Student: The target is an Fe-S oxidoreductase from unclassified Candidatus Omnitrophota, possibly just one domain.

Target sequence: MIGSFPQFVTQEVCLACNGCCRFSGPNSCWRPKVLKRENFPEFKGHLTDDNYIKTLKYKDAVKCSFFYEIENKCKVYPIRPFECHLYPFLLEKKGDNILLGVHLACPYVQDHRGDKEFDKYVDYLKDFFLGGEAKELLGDYTKIANDYSKHEKEIEDLYIFG

Starting antibody Fv, numbered sequentially along each chain: VH: QVQLVQSGAEVKKPGASVKVSCKASGYTFTDDLAHWVRQAPGQRLEWMGWIDPIGDIKKYSQKFQGRVTITRDTSASTAYMELSSLRSEDTAVYYCAGGSVTGYNPFIFHYWGQGTLVTVSS VL: DIQMTQSPSTLSASVGDRVTITCRASQSLFLVVAWYQQKPGKAPKLLIYDASRLQSGVPSRFSGSGSGTEFTLTISSLQPDDFATYYCQQSLDYTVTFGQGTKVEIK

Here is the predicted structure of the unmutated complex.
């Protein structure tokens, strides 16, 4: 149950970019996944059977069903899933392992990967997942871990949780 | 320069309703939540609720659920808070508050209105 | 419902003192805590957000720390302008809860 989470990418940059709200196809691994504790009434009819937010056709690709392209905004921003707060960071599933990764295609990451603030934020994420707070607040958060093997060159592995 | 300007002080009788306005300048509510917070004399800050400017999503404090209604008029850059069935303990200064879209958390209050004193007395 | 408990309720201090105010949550907040300063007759002013991040324009003598359930606001060397009431705030659960406040008074 997380309505608010410290993000690495500033809200101003994120809202101007909106790259994480558009996908190449309806089965993209980049679609946000909603945790059981996050399944609010506002999401009714917008989730796949495996709890990804559904997509709508958008030009030659697809978009998050909550992305309002005319205003360039998320219709459910104050209740957006934890994974939307976590981006450009992500949880990877590689075999039996869960890893913390970062999406290198994100322009903000490209500009700030070498900053001390980046390293400090990674430490905050490790503390959150290792310290039990993620389980207490989110429940079974490992459900958002995904197979990103097709995008391996776009992701830097930061930590192995085991 | 962001400013939140609230309507003037009001005196009400028990059982009445009050509607306080909050007009934003320097930005619009189209990009930010509008929150309402009150403070009775000598008491702590009490959050009452928020309204989403786009998706018509609202959240109210359990304490005020059923008595508070928060609305907005996007074309006038104005938010409203209406509190019904007023009691003497509702005497307080009522603030509107907003975060910034440049912040990380729309639930922190960077901008505050000047406050509106509502006095409930017989 | 997440409860926020501040201590102390009132603190007497002299100019130059190091002042520490604590806030305890009824459940883990991770880092989702803000601190506000309020002077009589005025709206609150944001000092700290995300537990430790200093808001622009706030003097560096203010700092925040903590995570999980316990958070601290520190004023390293109290100035005359710092006599005020201080509030912690959580916003983790789509709602907002303030602590009861800590009044910092002249000794």
């Amino acid at each position: 149950m997380i309505g608010s989470f410290p993000q690495f990418v500033t809200q101003e940059v994120c809202l101007a970019c909106n790259g994480c709200c558009r996908f190449s196809g309806p089965n993209s691994c980049w679609r946000p996944k909603v945790l059981k504790r996050e399944n609010f009434p506002e999401f009714k009819g917008h989730l796949t059977d495996d709890n990804y937010i559904k997509t709508l056709k958008y030009k030659d690709a697809v978009k998050c069903s909550f992305f309002y392209e005319i205003e360039n905004k998320c219709k459910v921003y104050p209740i957006r899933p934890f994974e939307c707060h976590l981006y450009p960071f992500l949880l990877e599933k590689k075999g039996d392992n869960i890893l913390l990764g970062v999406h290198l295609a994100c322009p903000y990451v490209q500009d700030h990967r070498g900053d001390k603030e980046f390293d400090k934020y990674v430490d905050y994420l490790k503390d959150f997942f290792l310290g039990g707070e993620a389980k207490e607040l989110l429940g079974d958060y490992t459900k958002i871990a995904n197979d990103y093997s097709k995008h391996e060159k776009e992701i830097e592995d930061l930590y192995i949780f085991g | 320069q962001v400013q939140l300007v609230q309507s003037g002080a009001e005196v009400k009788k028990p059982g009445a309703s009050v509607k306080v306005s909050c007009k934003a300048s320097g930005y619009t509510f189209t990009d930010d939540l509008a929150h309402w917070v009150r403070q009775a004399p000598g008491q702590r800050l009490e959050w009452m609720g928020w309204i989403d400017p786009i998706g018509d999503i609202k959240k109210y404090s359990q304490k005020f659920q059923g008595r508070v209604t928060i609305t907005r008029d996007t074309s006038a850059s104005t938010a409203y808070m209406e509190l019904s069935s007023l009691r003497s303990e509702d005497t307080a200064v009522y603030y509107c508050a907003g975060g910034s879209v440049t912040g990380y958390n729309p639930f922190i209050f960077h901008y505050w209105g000047q406050g509106t004193l509502v006095t409930v007395s017989s | 419902d997440i409860q926020m408990t501040q201590s102390p309720s009132t603190l007497s201090a002299s100019v130059g003192d190091r002042v520490t105010i604590t806030c305890r949550a009824s459940q883990s907040l991770f880092l989702v805590v803000a601190w506000y300063q309020q002077k009589p007759g005025k709206a609150p002013k944001l000092l700290i957000y995300d537990a430790s991040r200093l808001q622009s324009g706030v003097p560096s003598r203010f700092s925040g720390s903590g995570s999980g359930t316990e958070f601290t606001l520190t004023i390293s060397s109290l100035q005359p302008d710092d006599f005020a009431t201080y509030y912690c705030q959580q916003s983790l659960d789509y709602t907002v809860t303030f602590g009861q406040g800590t009044k910092v008074e002249i000794k």

Tutor: Every structure and effect we discuss is computed, not measured.

Student: Are heavy-chain N to S at position 105 and light-chain S to M at position 28 predicted to be deleterious to binding?

Tutor: Yes, deleterious. N105 hydrogen-bonds to target S4, which the shorter serine only grazes. M28 rests against target E133 but loses serine's hydrogen bond to it. Either loss could matter.

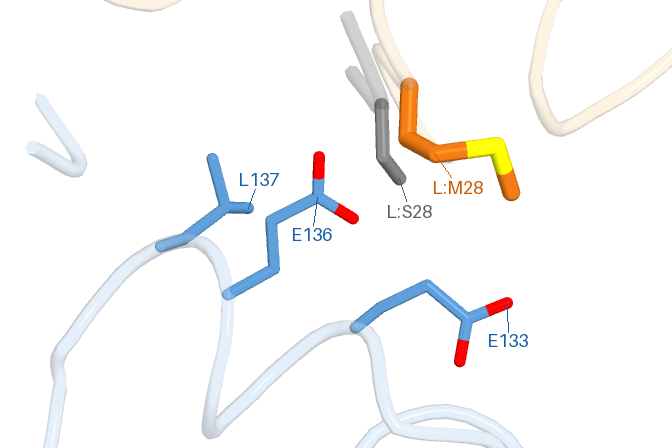
Light-chain S to M at position 28 near target E133, E136 and L137, with the old side chain gray, the new orange and the target blue. Here and below, any dashes link polar atoms that lie close in one sampled model; only those that persist from model to model count as bonds in the text.

Student: With heavy-chain N to G at position 105 and light-chain F to Y at position 30, is predicted binding tighter than for the parent sequence?

Tutor: No, far weaker, with no reliable placement on the target. Glycine removes the side chain bonding to target S4, and tyrosine may push a hydroxyl into F30's hydrophobic site among target F5, P6, Y124 and F128.

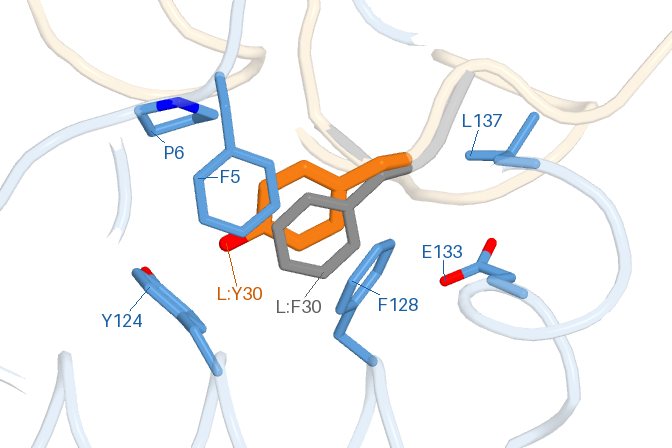
Light-chain F to Y at position 30, overlaid on the parent pose near target F5, P6, Y124 and F128.

Student: Is the candidate with light-chain S to I at position 91 and D to G at position 93 a downgrade?

Tutor: Yes, a large predicted downgrade, without a dependable pose. The original residues only brush target S4 and M1, so contacts explain little; perhaps the CDR-L3 loop changes shape.

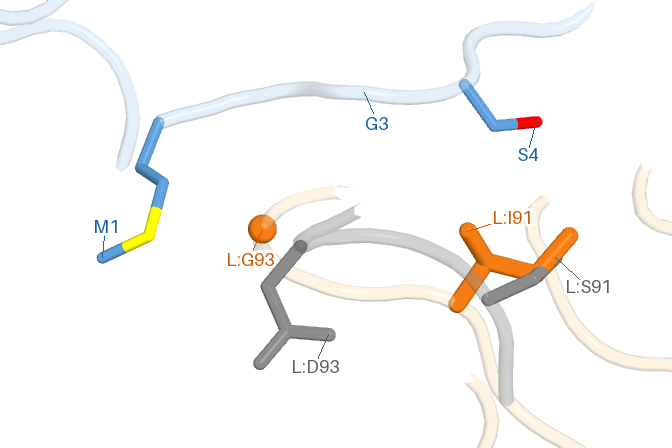
Light-chain S to I at position 91 and D to G at position 93, overlaid on the parent pose near target M1, G3 and S4.

Student: If we make heavy-chain I to F at position 54 and I to T at position 108, do we lose affinity?

Tutor: No, we are predicted to gain it. I54 hardly reaches target Y68, whereas F54 lies against target E71, K73 and K75, whose long side chains may suit a flat ring. Position 108 has no consistent contact either way, though it could contribute indirectly. Both mutations enter the parent sequence.

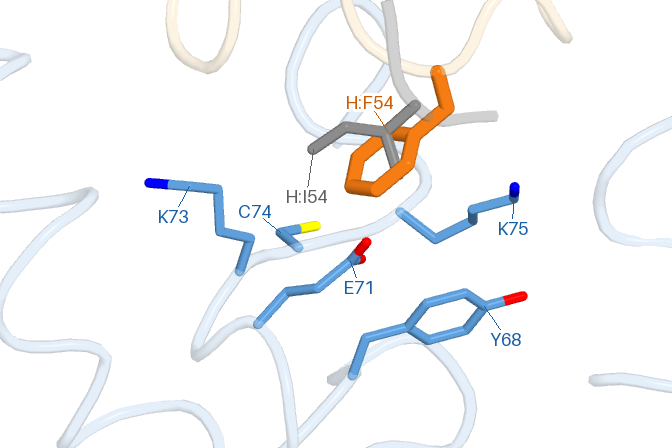
Heavy-chain I to F at position 54 near target Y68, E71, K73 and K75.

Student: Are heavy-chain T to H at position 102 and light-chain F to M at position 30 deleterious?

Tutor: Yes, in the prediction. H102 turns a faint contact with target E12 into a hydrogen bond. M30 keeps target F5 and F128 and reaches I2 and L137, but loses P6, Y124 and E133, which may outweigh those gains.

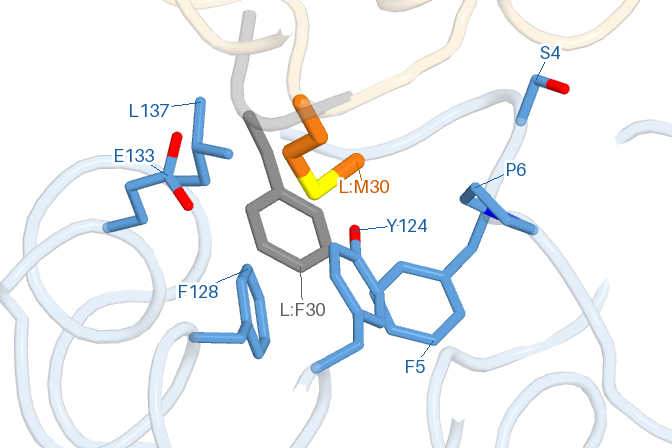
Light-chain F to M at position 30 near target F5, P6, Y124, F128 and L137.

Student: Does heavy-chain F to R at position 107 bind more tightly?

Tutor: No, predicted binding is far weaker, and no trustworthy pose emerges. F107 sits against target S4, where a partly buried charge is probably costly.

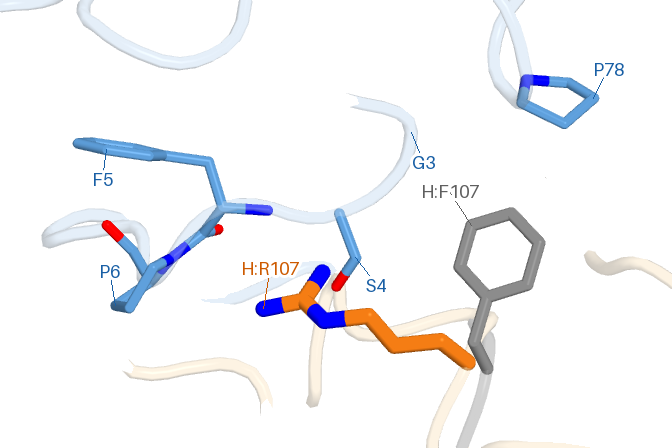
Heavy-chain F to R at position 107, overlaid on the parent pose near target G3, S4 and P78.

Student: Should light-chain F to S at position 30 with Y to R at position 94 count as a downgrade?

Tutor: Yes, a large one in the model, with no settled pose. Two well-connected rings disappear: F30, and Y94, which covers target M1, I2, G3, F40 and I79 and hydrogen-bonds to the I2 backbone. Small or charged replacements likely suit these hydrophobic patches poorly.

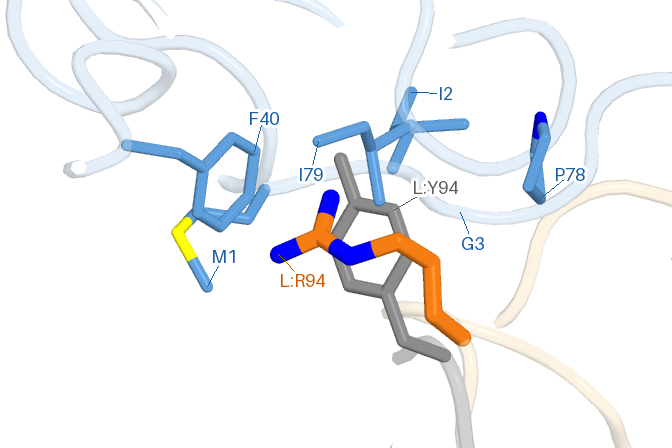
Light-chain Y to R at position 94, overlaid on the parent pose near target M1, I2, F40 and I79.

Student: Do we lose affinity with heavy-chain V to T at position 101 and F to V at position 107?

Tutor: Yes, predicted affinity falls. T101 keeps the backbone hydrogen bond to target E12 and adds contact with L15, but V107 no longer holds against target S4. The binder shifts, losing the hydrogen bonds from heavy-chain N105 and light-chain S28. Valine may be too small here.

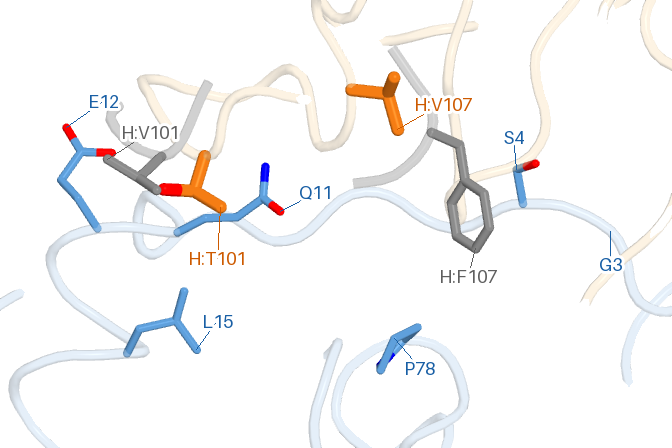
Heavy-chain V to T at position 101 and F to V at position 107 near target S4, E12 and L15.

Student: Are heavy-chain F to K at position 54 and T to R at position 102 deleterious?

Tutor: Yes, they are predicted to be. K54 forms a salt bridge with target E71 but gives up the ring's contacts with K73 and K75, which may also repel it. R102 meets target E12 without forming a salt bridge.

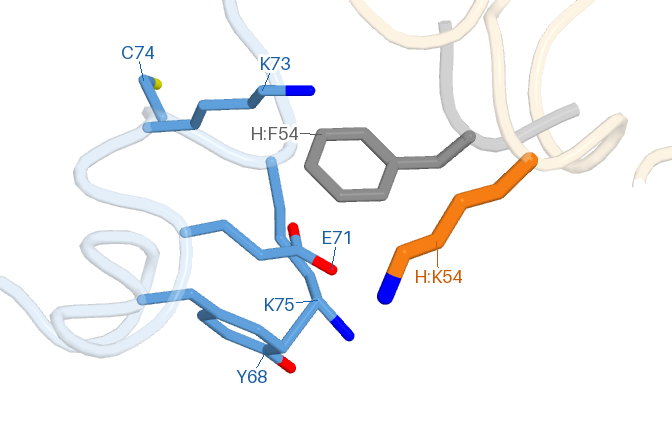
Heavy-chain F to K at position 54 near target E71, K73 and K75.

Student: Does the candidate with heavy-chain D to L at position 31 and P to L at position 106 bind more tightly?

Tutor: No, predicted binding is essentially unchanged. L31 still touches target K73 but loses the salt bridge, along with contacts to Q11 and L15. L106 extends from target Q11 to Y77 and P78, possibly compensating. The parent sequence stays.

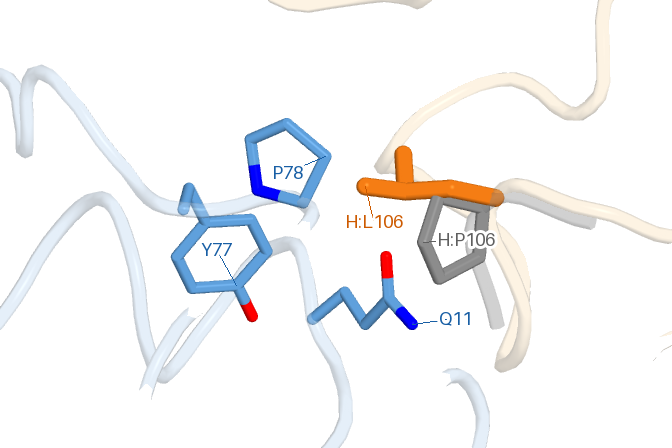
Heavy-chain P to L at position 106 near target Q11, Y77 and P78.

Student: Is heavy-chain D to L at position 31 with light-chain L to G at position 92 a downgrade?

Tutor: Yes, a large predicted one, lacking a credible pose. L92 nestles against target I2 and L137 and pairs its backbone with G3; glycine removes that side chain and may loosen the loop. The previous candidate tolerates the heavy-chain mutation, so suspicion falls on position 92.

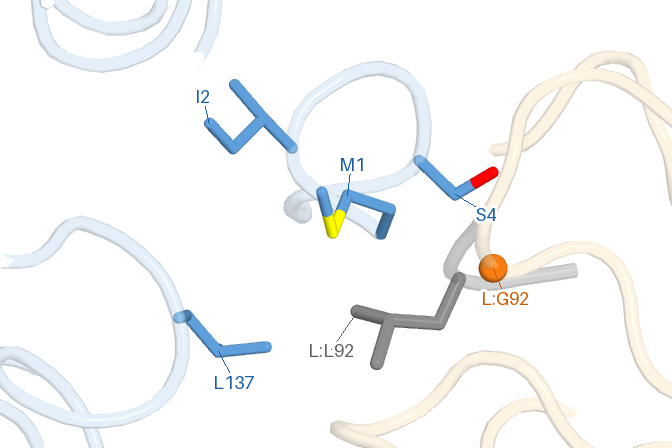
Light-chain L to G at position 92, overlaid on the parent pose near target I2 and L137.

Student: If we make heavy-chain L to M at position 33 and Y to Q at position 104, do we lose affinity?

Tutor: No, predicted affinity rises. M33 contacts target P78 as leucine does, and position 104 swaps a glancing contact with target Q11 for one with T10. Heavy-chain V101 and P106 now reach target Y77, perhaps because their loop settles better. Neither mutation can be credited alone, and both are carried forward.

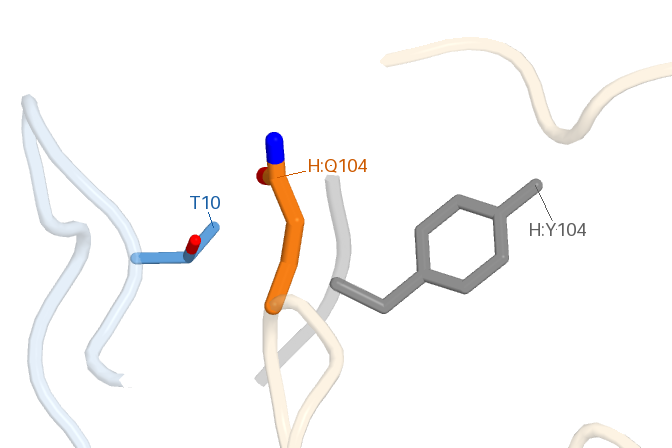
Heavy-chain Y to Q at position 104 near target T10.

Student: Is light-chain S to F at position 52 deleterious?

Tutor: No, it is predicted to be advantageous. Serine scarcely reaches target Y124, while phenylalanine packs against it, plausibly burying more aromatic surface. Light-chain F30 also gains a backbone hydrogen bond to target E133. F52 joins the parent sequence.

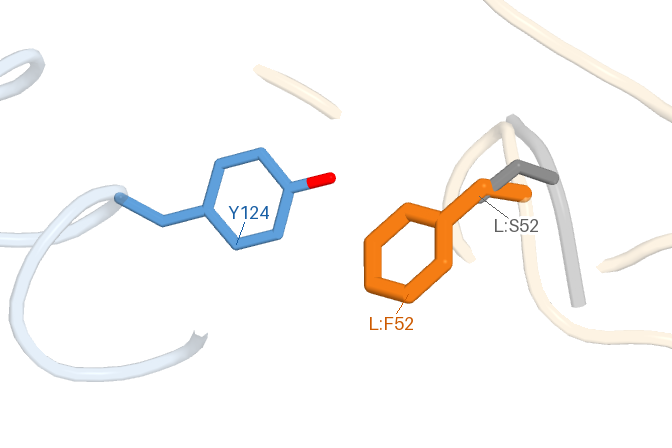
Light-chain S to F at position 52 near target Y124.

Student: Do heavy-chain P to Y at position 106 and light-chain Y to M at position 94 tighten binding?

Tutor: No, modelled binding is weaker. Y106 adds contact with target P78 and a backbone hydrogen bond to Q11. However, M94 loses both packing and hydrogen bonding with target I2, and heavy-chain N105 releases target S4. Those losses may dominate.

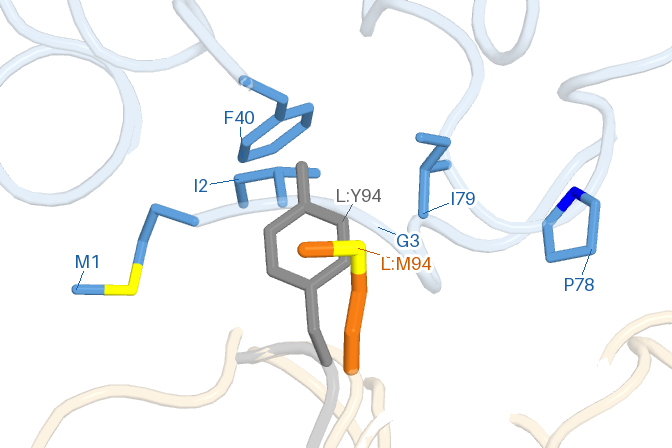
Light-chain Y to M at position 94 near target I2, G3, F40 and I79.

Student: Is heavy-chain V to L at position 101 with light-chain V to G at position 32 a downgrade?

Tutor: Yes, a predicted downgrade. L101 gains a backbone hydrogen bond to target E12, but G32 gives up valine's contact with target S4 and only skims P6. Heavy-chain N105 again loses its bond, suggesting a poorer fit around target S4.

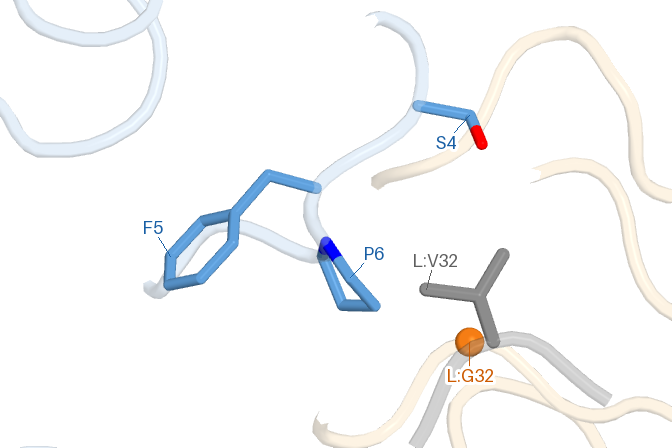
Light-chain V to G at position 32 near target S4, F5 and P6.

Student: Which design is best overall?

Tutor: The one carrying heavy-chain M33, F54, Q104 and T108 with light-chain F52. Its predicted binding is far better than at the start, with a confidently modelled interface.

Final sequence: VH: QVQLVQSGAEVKKPGASVKVSCKASGYTFTDDMAHWVRQAPGQRLEWMGWIDPFGDIKKYSQKFQGRVTITRDTSASTAYMELSSLRSEDTAVYYCAGGSVTGQNPFTFHYWGQGTLVTVSS VL: DIQMTQSPSTLSASVGDRVTITCRASQSLFLVVAWYQQKPGKAPKLLIYDAFRLQSGVPSRFSGSGSGTEFTLTISSLQPDDFATYYCQQSLDYTVTFGQGTKVEIK

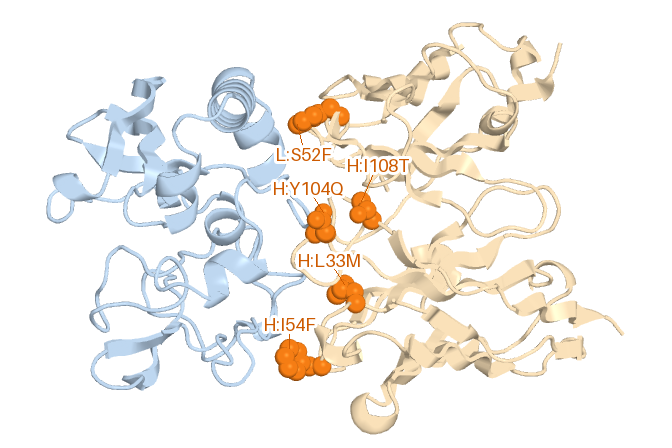
The final complex, with the target pale blue, the binder pale orange and side chains differing from the start as orange spheres.

Student: What does this target want from a binder?

Tutor: The predictions favor a close fit around its N-terminal residues: light-chain L92 and Y94 on target I2 and G3, with light-chain V32 and heavy-chain F107 on target S4 and heavy-chain N105 hydrogen-bonding to it. Light-chain F30 fills the neighboring hydrophobic site, while light-chain S28 hydrogen-bonds to target E133.

At the edges, they favor rings: light-chain F52 on target Y124, and heavy-chain F54 by target Y68, K73 and K75. Heavy-chain M33, W50 and I57 supply nonpolar cover around target P78 and I79.

They disfavor arginine at heavy-chain position 107 and, judging from paired mutations, replacing the central rings or shrinking residues around the target's N-terminus. New polar contacts with target E12 or E71 do not rescue candidates that give up packing.